Mutations in an antibody Fv modeled against a DUF2922 domain

The site on this DUF2922 domain-containing protein from Bacillota poses a problem of mixed chemistry. A helix displays hydrophobic side chains among acidic and basic ones, with strands and loops alongside. A binder has to cover the nonpolar surface without leaving the neighboring charges stranded from water or a partner. All structures and binding outcomes here are predictions from modeled complexes, not measurements.

Target sequence: MNMPEIKATMVFERADGKKSTVSVSDADPAVTAAELNSAMDLILAKNVFAPDNNEFVKKISGKLISTTTQDFEMSV

Starting Fv: VH: EVQLVESGGGLVQPGGSLRLSCAASGFTLSFYAIHWVRQAPGKGLEWVAYIFAAVDSTDYADSVKGRFTISADTSKNTAYLQMNSLRAEDTAVYYCSREVVDSDLHIYNAYWGQGTLVTVSS VL: DIQMTQSPSSLSASVGDRVTITCRASQAIGSELAWYQQKPGKAPKLLIYAASNLASGVPSRFSGSGSGTDFTLTISSLQPEDFATYYCQSYYGGYTFGQGTKVEIK

Predicted structure:
């Protein structure tokens, strides 16, 4: 049995109205909704200082995705 | 509890290389900007670099560009500072620090490690 | 990069004195400035963020003011534990520290 892979996904609206997704692989499985929300706020705050015209403008959603893989050894 | 622990400091000759580590616990490192800040003996604080791994953002002080590389390993919850072509003026205590954001989206460095000493000397 | 210039470089004061430290940015940075206290052998400690917001757990005798290019840290009544070096840091356009102000208690 393999340990689960934990992936966090955070969706933002851009200044042009389109969506962008930020993903983090190998997230701590103990991560909380409050921590994820705080990380999304930080992404917004730092992006506001960027010179790009398509900066993130608001949070849309956040998810923690757990994937478990079970490998079987097959007879030859 | 948020903790940052620096390691990898030591004595190195000019022109040598050294890699510092900043091991994080109590938070997912890639969700936050991690900074390196150094302080030469008897001198002030100097910002060195940051990494915000979730958005692949890095930046460096001019004094270290081209010689230092900041990186992160998300599976180890650790940031690294690779220091190449070291000079005597790189001698300092190196701190890692984590940014915090408030509800009005103000950013500041509230969490600091205790530092690791790098000495560049013949 | 933005340069941050602190004044004075050092000062001596008595317990109970009002102490004022200034920080000047080479260009306007809005209110994106923090103040730190550092005691010998210790990591910096955040005092003030966003120019005027007191960090959690910091005594109310500390205050910050200013915007644009000119900023002030004030200690309204200096205490013995306030012996330290104080740094400002810009968060606009970079992360530059001032050179520091050493406060010595007479």
């Amino acid at each position: 049995m393999n340990m689960p892979e934990i992936k966090a996904t955070m969706v933002f609206e851009r200044a042009d109205g389109k969506k962008s997704t930020v993903s983090v692989s190998d997230a701590d499985p103990a991560v909380t909704a409050a921590e994820l929300n705080s990380a999304m706020d930080l992404i917004l705050a730092k992006n506001v200082f960027a010179p790009d015209n398509n900066e993130f403008v608001k949070k849309i959603s956040g998810k923690l995705i757990s994937t478990t893989t079970q490998d079987f050894e097959m007879s030859v | 509890e948020v903790q940052l622990v620096e390691s990898g400091g030591g004595l190195v000759q000019p022109g040598g290389s050294l890699r510092l580590s900043c091991a994080a616990s109590g938070f997912t490192l890639s969700f936050y900007a991690i900074h390196w800040v150094r302080q030469a003996p008897g001198k002030g604080l100097e910002w060195v670099a940051y990494i915000f791994a979730a958005v692949d953002s890095t930046d460096y002080a001019d004094s270290v560009k081209g010689r230092f590389t900041i990186s992160a390993d998300t599976s180890k919850n650790t940031a690294y500072l690779q220091m190449n072509s070291l000079r005597a003026e790189d001698t300092a205590v190196y701190y890692c620090s984590r940014e915090v954001v408030d509800s009005d989206l103000h950013i500041y460095n509230a969490y600091w490690g205790q530092g690791t000493l790098v000495t560049v000397s013949s | 990069d933005i340069q941050m210039t602190q004044s004075p470089s050092s000062l001596s004061a008595s317990v109970g004195d009002r102490v004022t430290i200034t920080c000047r940015a080479s260009q306007a940075i809005g209110s994106e400035l923090a103040w730190y206290q550092q005691k010998p052998g210790k990591a910096p400690k955040l005092l003030i963020y966003a120019a005027s917001n007191l960090a959690s757990g910091v005594p109310s005798r500390f205050s910050g003011s200013g915007s644009g290019t000119d900023f002030t840290l004030t200690i309204s009544s200096l205490q013995p534990e306030d012996f330290a070096t104080y740094y400002c840091q810009s968060y606009y356009g970079g992360y530059t520290f001032g050179q520091g102000t050493k406060v010595e208690i007479k």

The prefixes H: and L: mark the heavy and light chains, each numbered sequentially, and target residues carry no prefix. At the start, H:Phe31 lies against Ala8, Val24, Val31, Leu36 and Ala39, while H:Phe52 meets Leu42, Ile43 and Lys46. Lys46 also forms a salt bridge with H:Glu99 and a hydrogen bond with L:Tyr95. Each variant is built on and compared with the reference, the best design up to that point.

Variant 1. H:Val101Tyr is expected to reduce affinity. The CDR-H3 valine rests on Asp41 and Leu42 of the helix. Tyrosine hydrogen-bonds to Ser38 and Asp41 but gives up Leu42, while H:Ser30 picks up Val24. The new polar bonds, which compete with water, probably do not repay the lost hydrophobic fit. The reference stands.

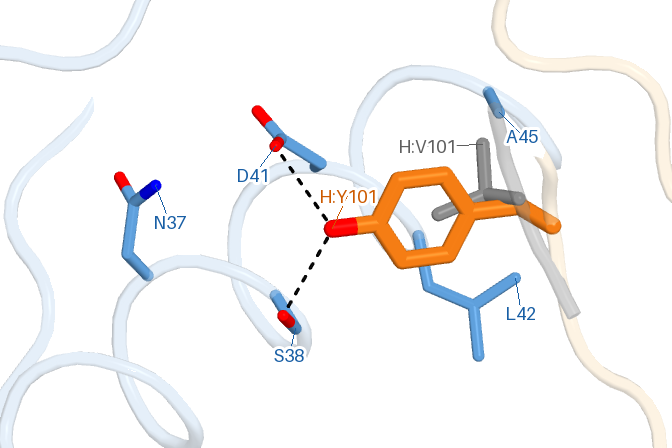
H:Val101Tyr near Ser38, Asp41 and Leu42, with the old side chain in gray, the new one in orange and target residues in blue. These views use one predicted model apiece and draw its polar contacts as dashes; the text counts only contacts that most of the models share.

Variant 2. H:Ile107Arg + H:Ala110Leu, both in CDR-H3, is expected to enhance affinity and becomes the reference. Arginine keeps the isoleucine's contacts with Ala45 and Lys46, drops Leu42 and brings a like charge close to Lys46. Position 110 has no lasting target contact in either form. In CDR-H1, H:Thr28 gains Asp28 and another hydrogen bond to Glu35, and H:Phe31 reaches Ala27. Meanwhile H:Tyr32 loses Leu42, H:Phe52 loses Lys46 and H:Val55 loses Val22. A small shift in seating may underlie the gain, which cannot be assigned to either mutation.

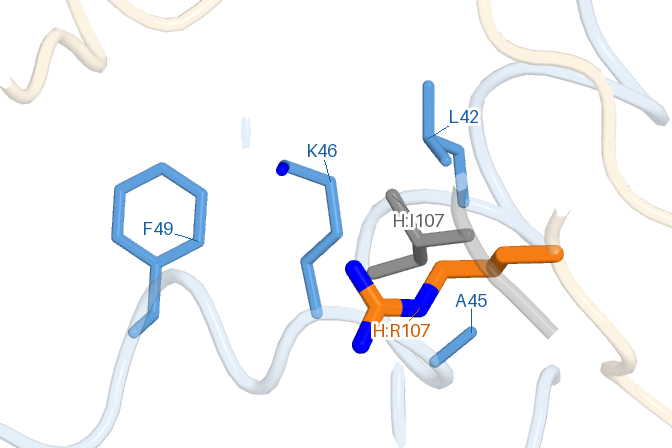
H:Ile107Arg beside Leu42, Ala45, Lys46 and Phe49.

Variant 3. L:Glu32Asp leaves predicted affinity about the same and is not retained. Neither acidic side chain at this CDR-L1 position engages the target consistently. H:Phe52 loses a contact with Val48, at no evident cost.

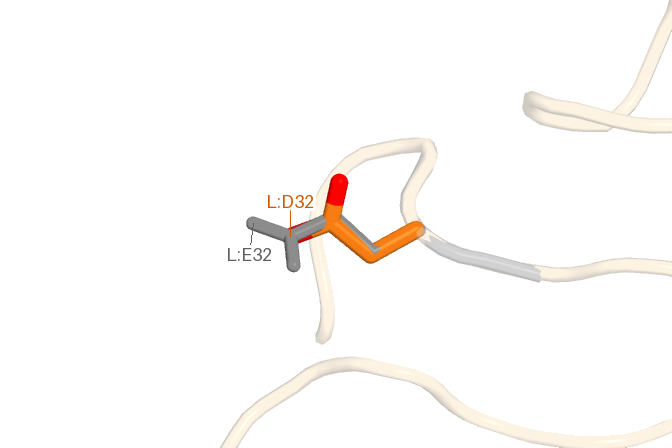
L:Glu32Asp, with no target residue near enough to draw.

Variant 4. For H:Phe31Arg + H:Val101Trp, a large reduction in affinity is expected, and the pair is discarded. The variant cannot be placed on the target with confidence, so its contacts are unknown. In the reference, H:Phe31 occupies a nonpolar patch and H:Val101 sits against Asp41 and Leu42. A charge in the patch or a bulky indole against the helix could each be disruptive.

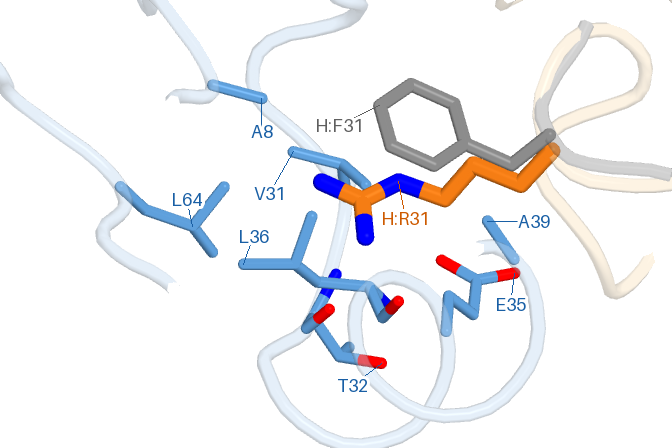
H:Phe31Arg, with the variant laid onto the earlier design's pose, among Ala8, Val31, Leu36 and Ala39.

Variant 5. H:Phe52Ile + H:Ala54Leu in CDR-H2 lowers expected affinity and is not kept. The phenyl ring spans Ala39, Leu42, Ile43 and Val48, whereas isoleucine reaches only Leu42 and Lys46. Leucine at 54 meets just Val24, as alanine does. H:Ala33 trades Lys46 for Leu42, H:Glu99 loses Leu42 and H:Tyr32 gains Ser38. Poorer hydrophobic coverage at 52 is a plausible cause, although the mutations are not tested apart.

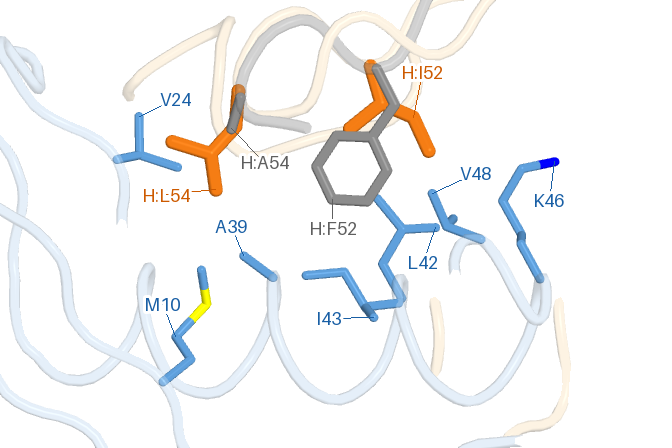
H:Phe52Ile + H:Ala54Leu near Val24, Ala39, Leu42, Ile43, Lys46 and Val48.

Variant 6. H:Ser57Leu is predicted to enhance affinity and joins the reference. The CDR-H2 serine only grazes Val48, while leucine lies against both Val48 and Phe49 in the loop after the helix. H:Phe52 shifts from Val48 to Lys46, which H:Ala33 releases. The benefit likely comes from covering nonpolar surface that a short, polar side chain leaves exposed.

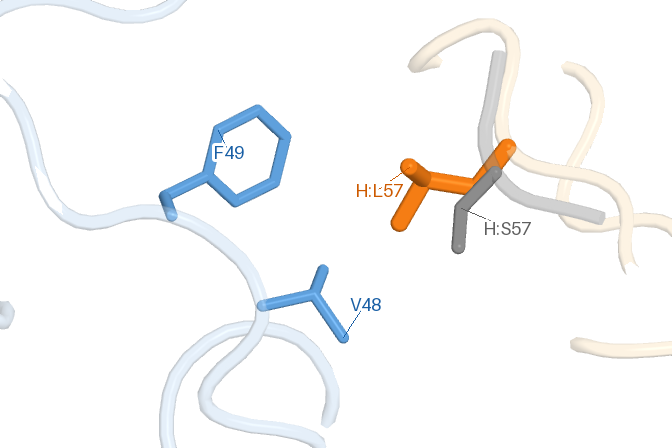
H:Ser57Leu beside Val48 and Phe49.

Variant 7. H:Val101Arg + H:Leu105Ile is expected to reduce affinity sharply, so the reference holds. No reliable binding arrangement emerges. The original CDR-H3 residues both touch Asp41, with valine also on Leu42 and leucine on Leu44. Although arginine could in principle pair with Asp41, every larger residue at 101 appears in a poorer variant, suggesting a need for a compact side chain. The branching change at 105 may also contribute.

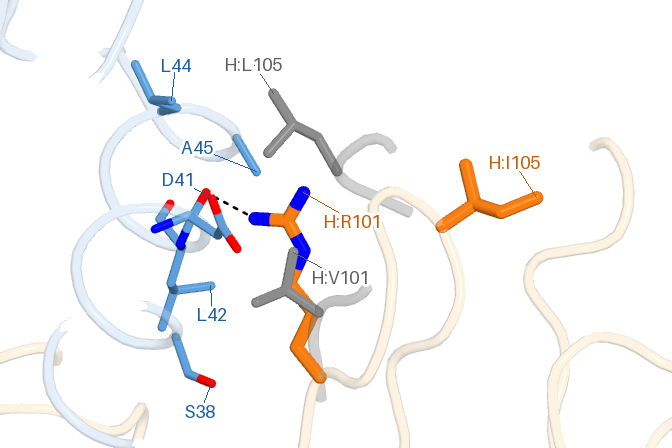
H:Val101Arg + H:Leu105Ile near Asp41, Leu42, Leu44 and Ala45.

Variant 8. With H:Leu57Phe, expected affinity falls, and leucine stays. Phenylalanine touches the same Val48 and Phe49, but H:Phe52 loses Lys46 and H:Arg107 loses its contact with Leu42 in the current reference. The rigid ring may displace the neighboring interface without finding a new partner. Of the three residues tried here, the medium-sized aliphatic one appears to fit best.

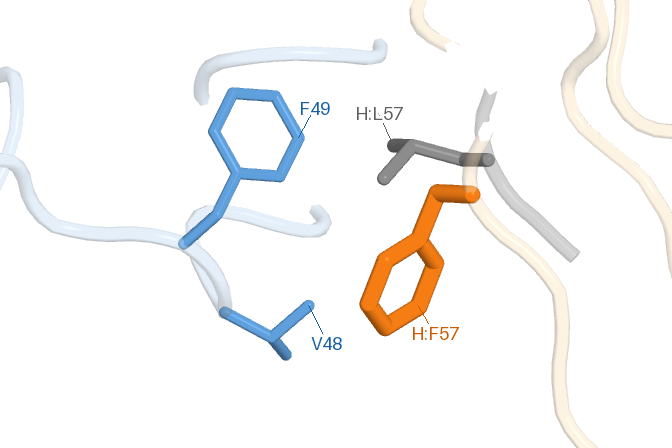
H:Leu57Phe beside Val48 and Phe49.

Variant 9. H:Ser30Gln raises expected affinity and is carried forward. Serine at this CDR-H1 position has no persistent partner. Glutamine hydrogen-bonds to the backbone of Asp26 and Asp28 and rests against Ala27, while H:Val55 gains Ile43. Loops often leave backbone groups available, and the longer amide side chain seems able to reach them.

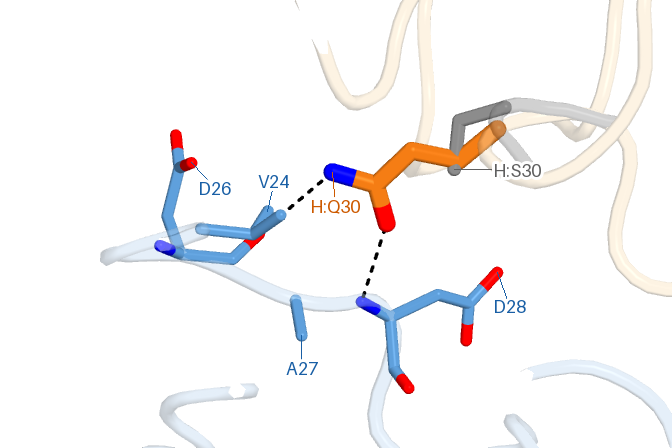
H:Ser30Gln beside Val24, Asp26, Ala27 and Asp28.

Variant 10. H:Gln30Ser + H:Leu105Gly is expected to reduce affinity and is set aside. Returning to serine removes the backbone hydrogen bonds and the Ala27 contact. Glycine merely brushes Ala45, where leucine covers Asp41, Leu44 and Ala45. The reversal at 30 could account for the decline by itself, so the cost of glycine remains uncertain.

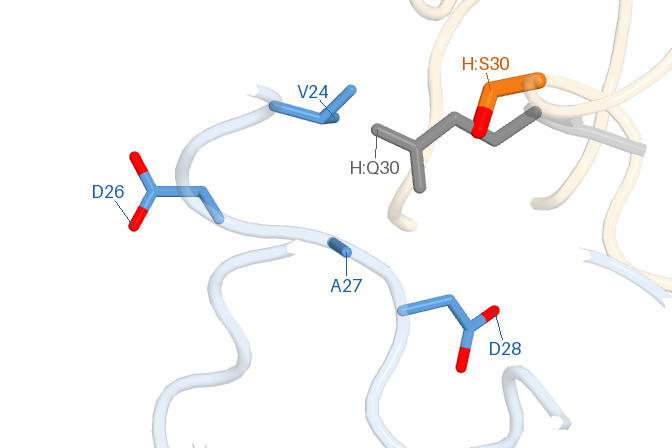
H:Gln30Ser near Asp26, Ala27 and Asp28.

Variant 11. H:Asp104Ser has little effect on expected affinity, and the reference is unchanged. Neither residue makes steady contact with the target. Although it lies in CDR-H3, this negative charge appears dispensable.

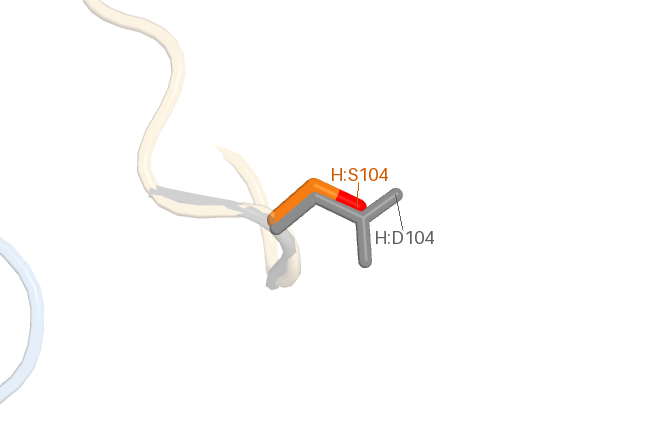
H:Asp104Ser, with no target residue within drawing range.

Variant 12. H:Phe31Ile is predicted to reduce affinity, so phenylalanine remains. Isoleucine holds Val31, Leu36 and Ala39 but misses Ala8 and Val24 on the strands and Ala27 in the loop. H:Val55 also loses Ile43. Hydrophobic character alone seems insufficient, since the smaller side chain cannot bridge from helix to strands.

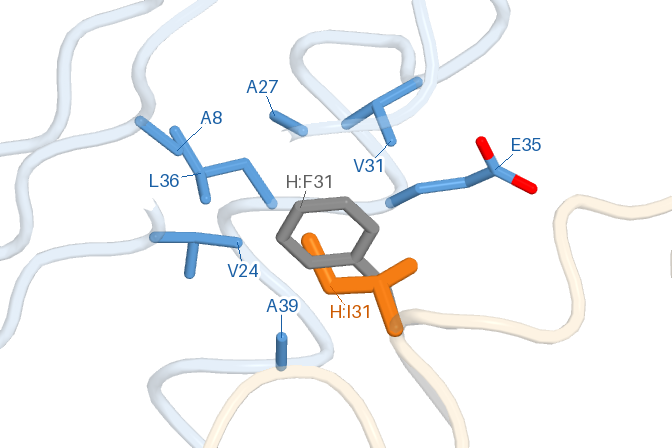
H:Phe31Ile among Ala8, Val24, Ala27, Val31, Leu36 and Ala39.

Variant 13. H:Leu105Tyr is expected to leave affinity essentially unchanged and is not adopted. Tyrosine covers Asp41, Leu44 and Ala45 just as leucine does. This part of the helix apparently has room for a ring but offers it nothing extra.

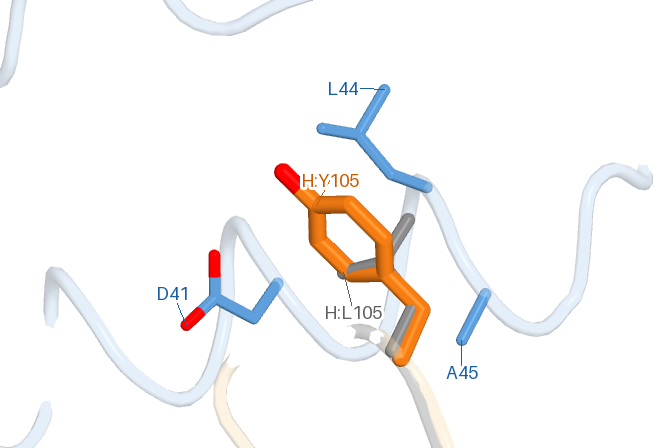
H:Leu105Tyr against Asp41, Leu44 and Ala45.

Variant 14. Under H:Thr28Gln, affinity is expected to decline, and threonine is kept. The CDR-H1 threonine touches Asp28 and Val31 and hydrogen-bonds to Glu35 both through the backbone and through its side chain. Glutamine retains Asp28 and the backbone bond and lies along Ala30 and Glu35, but loses Val31 and the other bond. H:Phe31 also slips off Val24. The short hydroxyl side chain probably matches this spacing better.

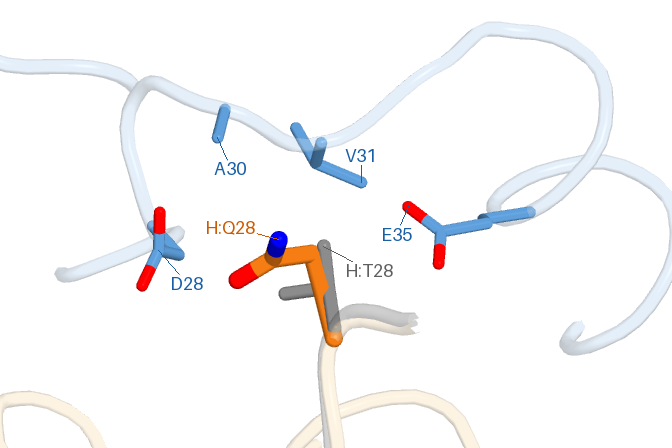
H:Thr28Gln near Asp28, Ala30, Val31 and Glu35.

Variant 15. H:Asp102Asn is roughly neutral for predicted affinity and is not retained. Both side chains at this CDR-H3 position make only marginal contact with Asp41. Any repulsion between the two aspartates is presumably too weak for its removal to matter.

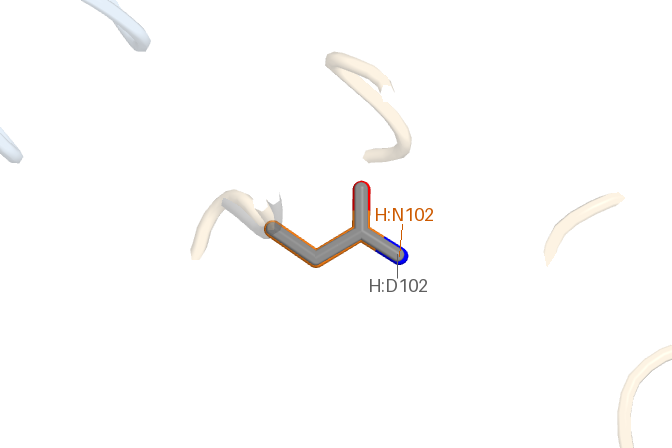
H:Asp102Asn, with no target residue close enough to show.

Variant 16. H:Phe31Leu is expected to reduce affinity, leaving the reference in place. Leucine touches Val31, Glu35 and Ala39 and loses Ala8, Val24, Ala27 and Leu36. Both aliphatic replacements thus fall short of the strands, which suggests that the reach of the ring matters.

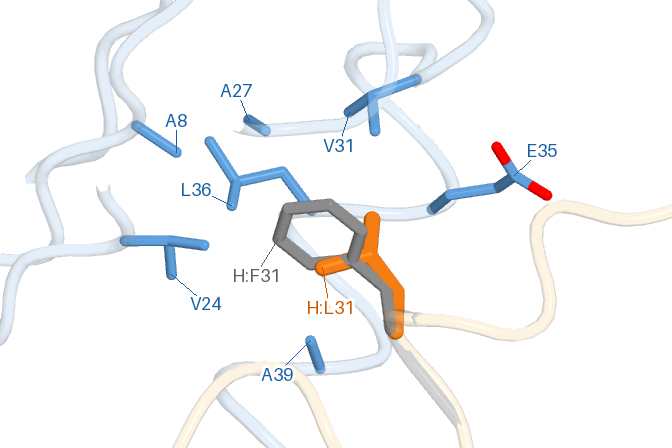
H:Phe31Leu among Ala8, Val24, Ala27, Val31, Glu35, Leu36 and Ala39.

Variant 17. H:Arg107Ser produces no clear change in expected affinity, and arginine stays. Arginine lies along Leu42, Ala45 and Lys46, whereas serine scarcely reaches the first two, and H:Phe52 loses Lys46. Relief of charge repulsion may offset the lost packing. The gain in variant 2 therefore seems not to depend on arginine specifically.

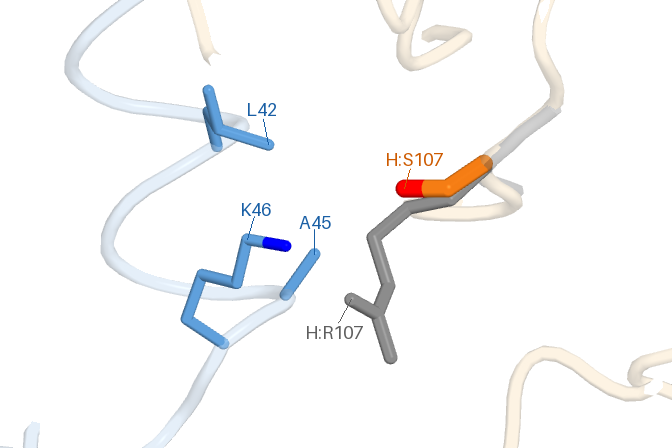
H:Arg107Ser near Leu42, Ala45 and Lys46.

Variant 18. H:Arg107Asn + L:Leu54Arg is expected to give about the same affinity and is not carried forward. Asparagine gives up the arginine's contacts along with its repulsion from Lys46. The CDR-L2 position has no stable target contact before or after. As with serine, the side-chain contacts at 107 appear to bring little net benefit.

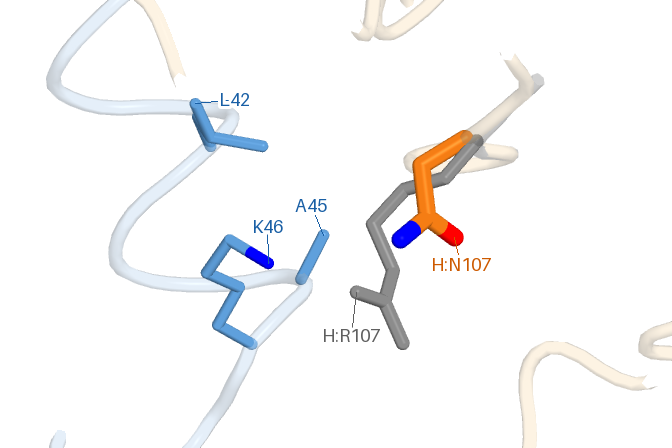
H:Arg107Asn near Leu42, Ala45 and Lys46.

The best design overall is variant 9, which carries H:Ser30Gln + H:Ser57Leu + H:Ile107Arg + H:Ala110Leu. Its predicted affinity is far higher than that of the starting Fv, and its interface is modeled with confidence.

Final Fv: VH: EVQLVESGGGLVQPGGSLRLSCAASGFTLQFYAIHWVRQAPGKGLEWVAYIFAAVDLTDYADSVKGRFTISADTSKNTAYLQMNSLRAEDTAVYYCSREVVDSDLHRYNLYWGQGTLVTVSS VL: DIQMTQSPSSLSASVGDRVTITCRASQAIGSELAWYQQKPGKAPKLLIYAASNLASGVPSRFSGSGSGTDFTLTISSLQPEDFATYYCQSYYGGYTFGQGTKVEIK

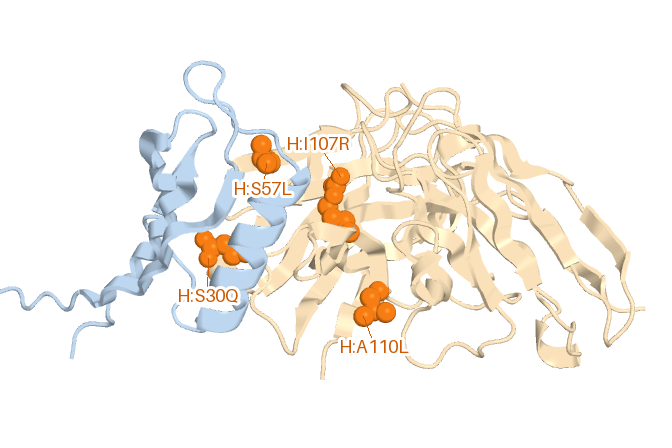
The whole final complex, with the target in pale blue, the binder in pale orange and the side chains that differ from the start as orange spheres.

For this target, the predictions favor hydrophobic side chains of matched size, supplied by the heavy chain. H:Phe31 provides an aromatic bridge from Leu36 and Ala39 to Ala8 and Val24. H:Phe52 covers the helix around Leu42 and Ile43, and compact H:Val101 fits against Asp41 and Leu42, though the evidence at 52 comes from a double mutation. Position H:57 suits leucine near Val48, while H:105 accepts leucine or tyrosine.

The favored polar groups are those of the right length: H:Thr28 for Glu35, and H:Gln30 for the backbone of Asp26 and Asp28. H:Glu99 and L:Tyr95 engage Lys46 in both the starting and final models, but neither is tested by mutation. Position H:107 tolerates small polar residues, and the changes tried at H:102, H:104 and L:32 make little difference. The predictions argue against smaller aliphatic residues at H:31, a ring at H:57, glutamine at H:28 and added bulk at H:101. Double mutations that place arginine at H:31 or H:101 fare worst.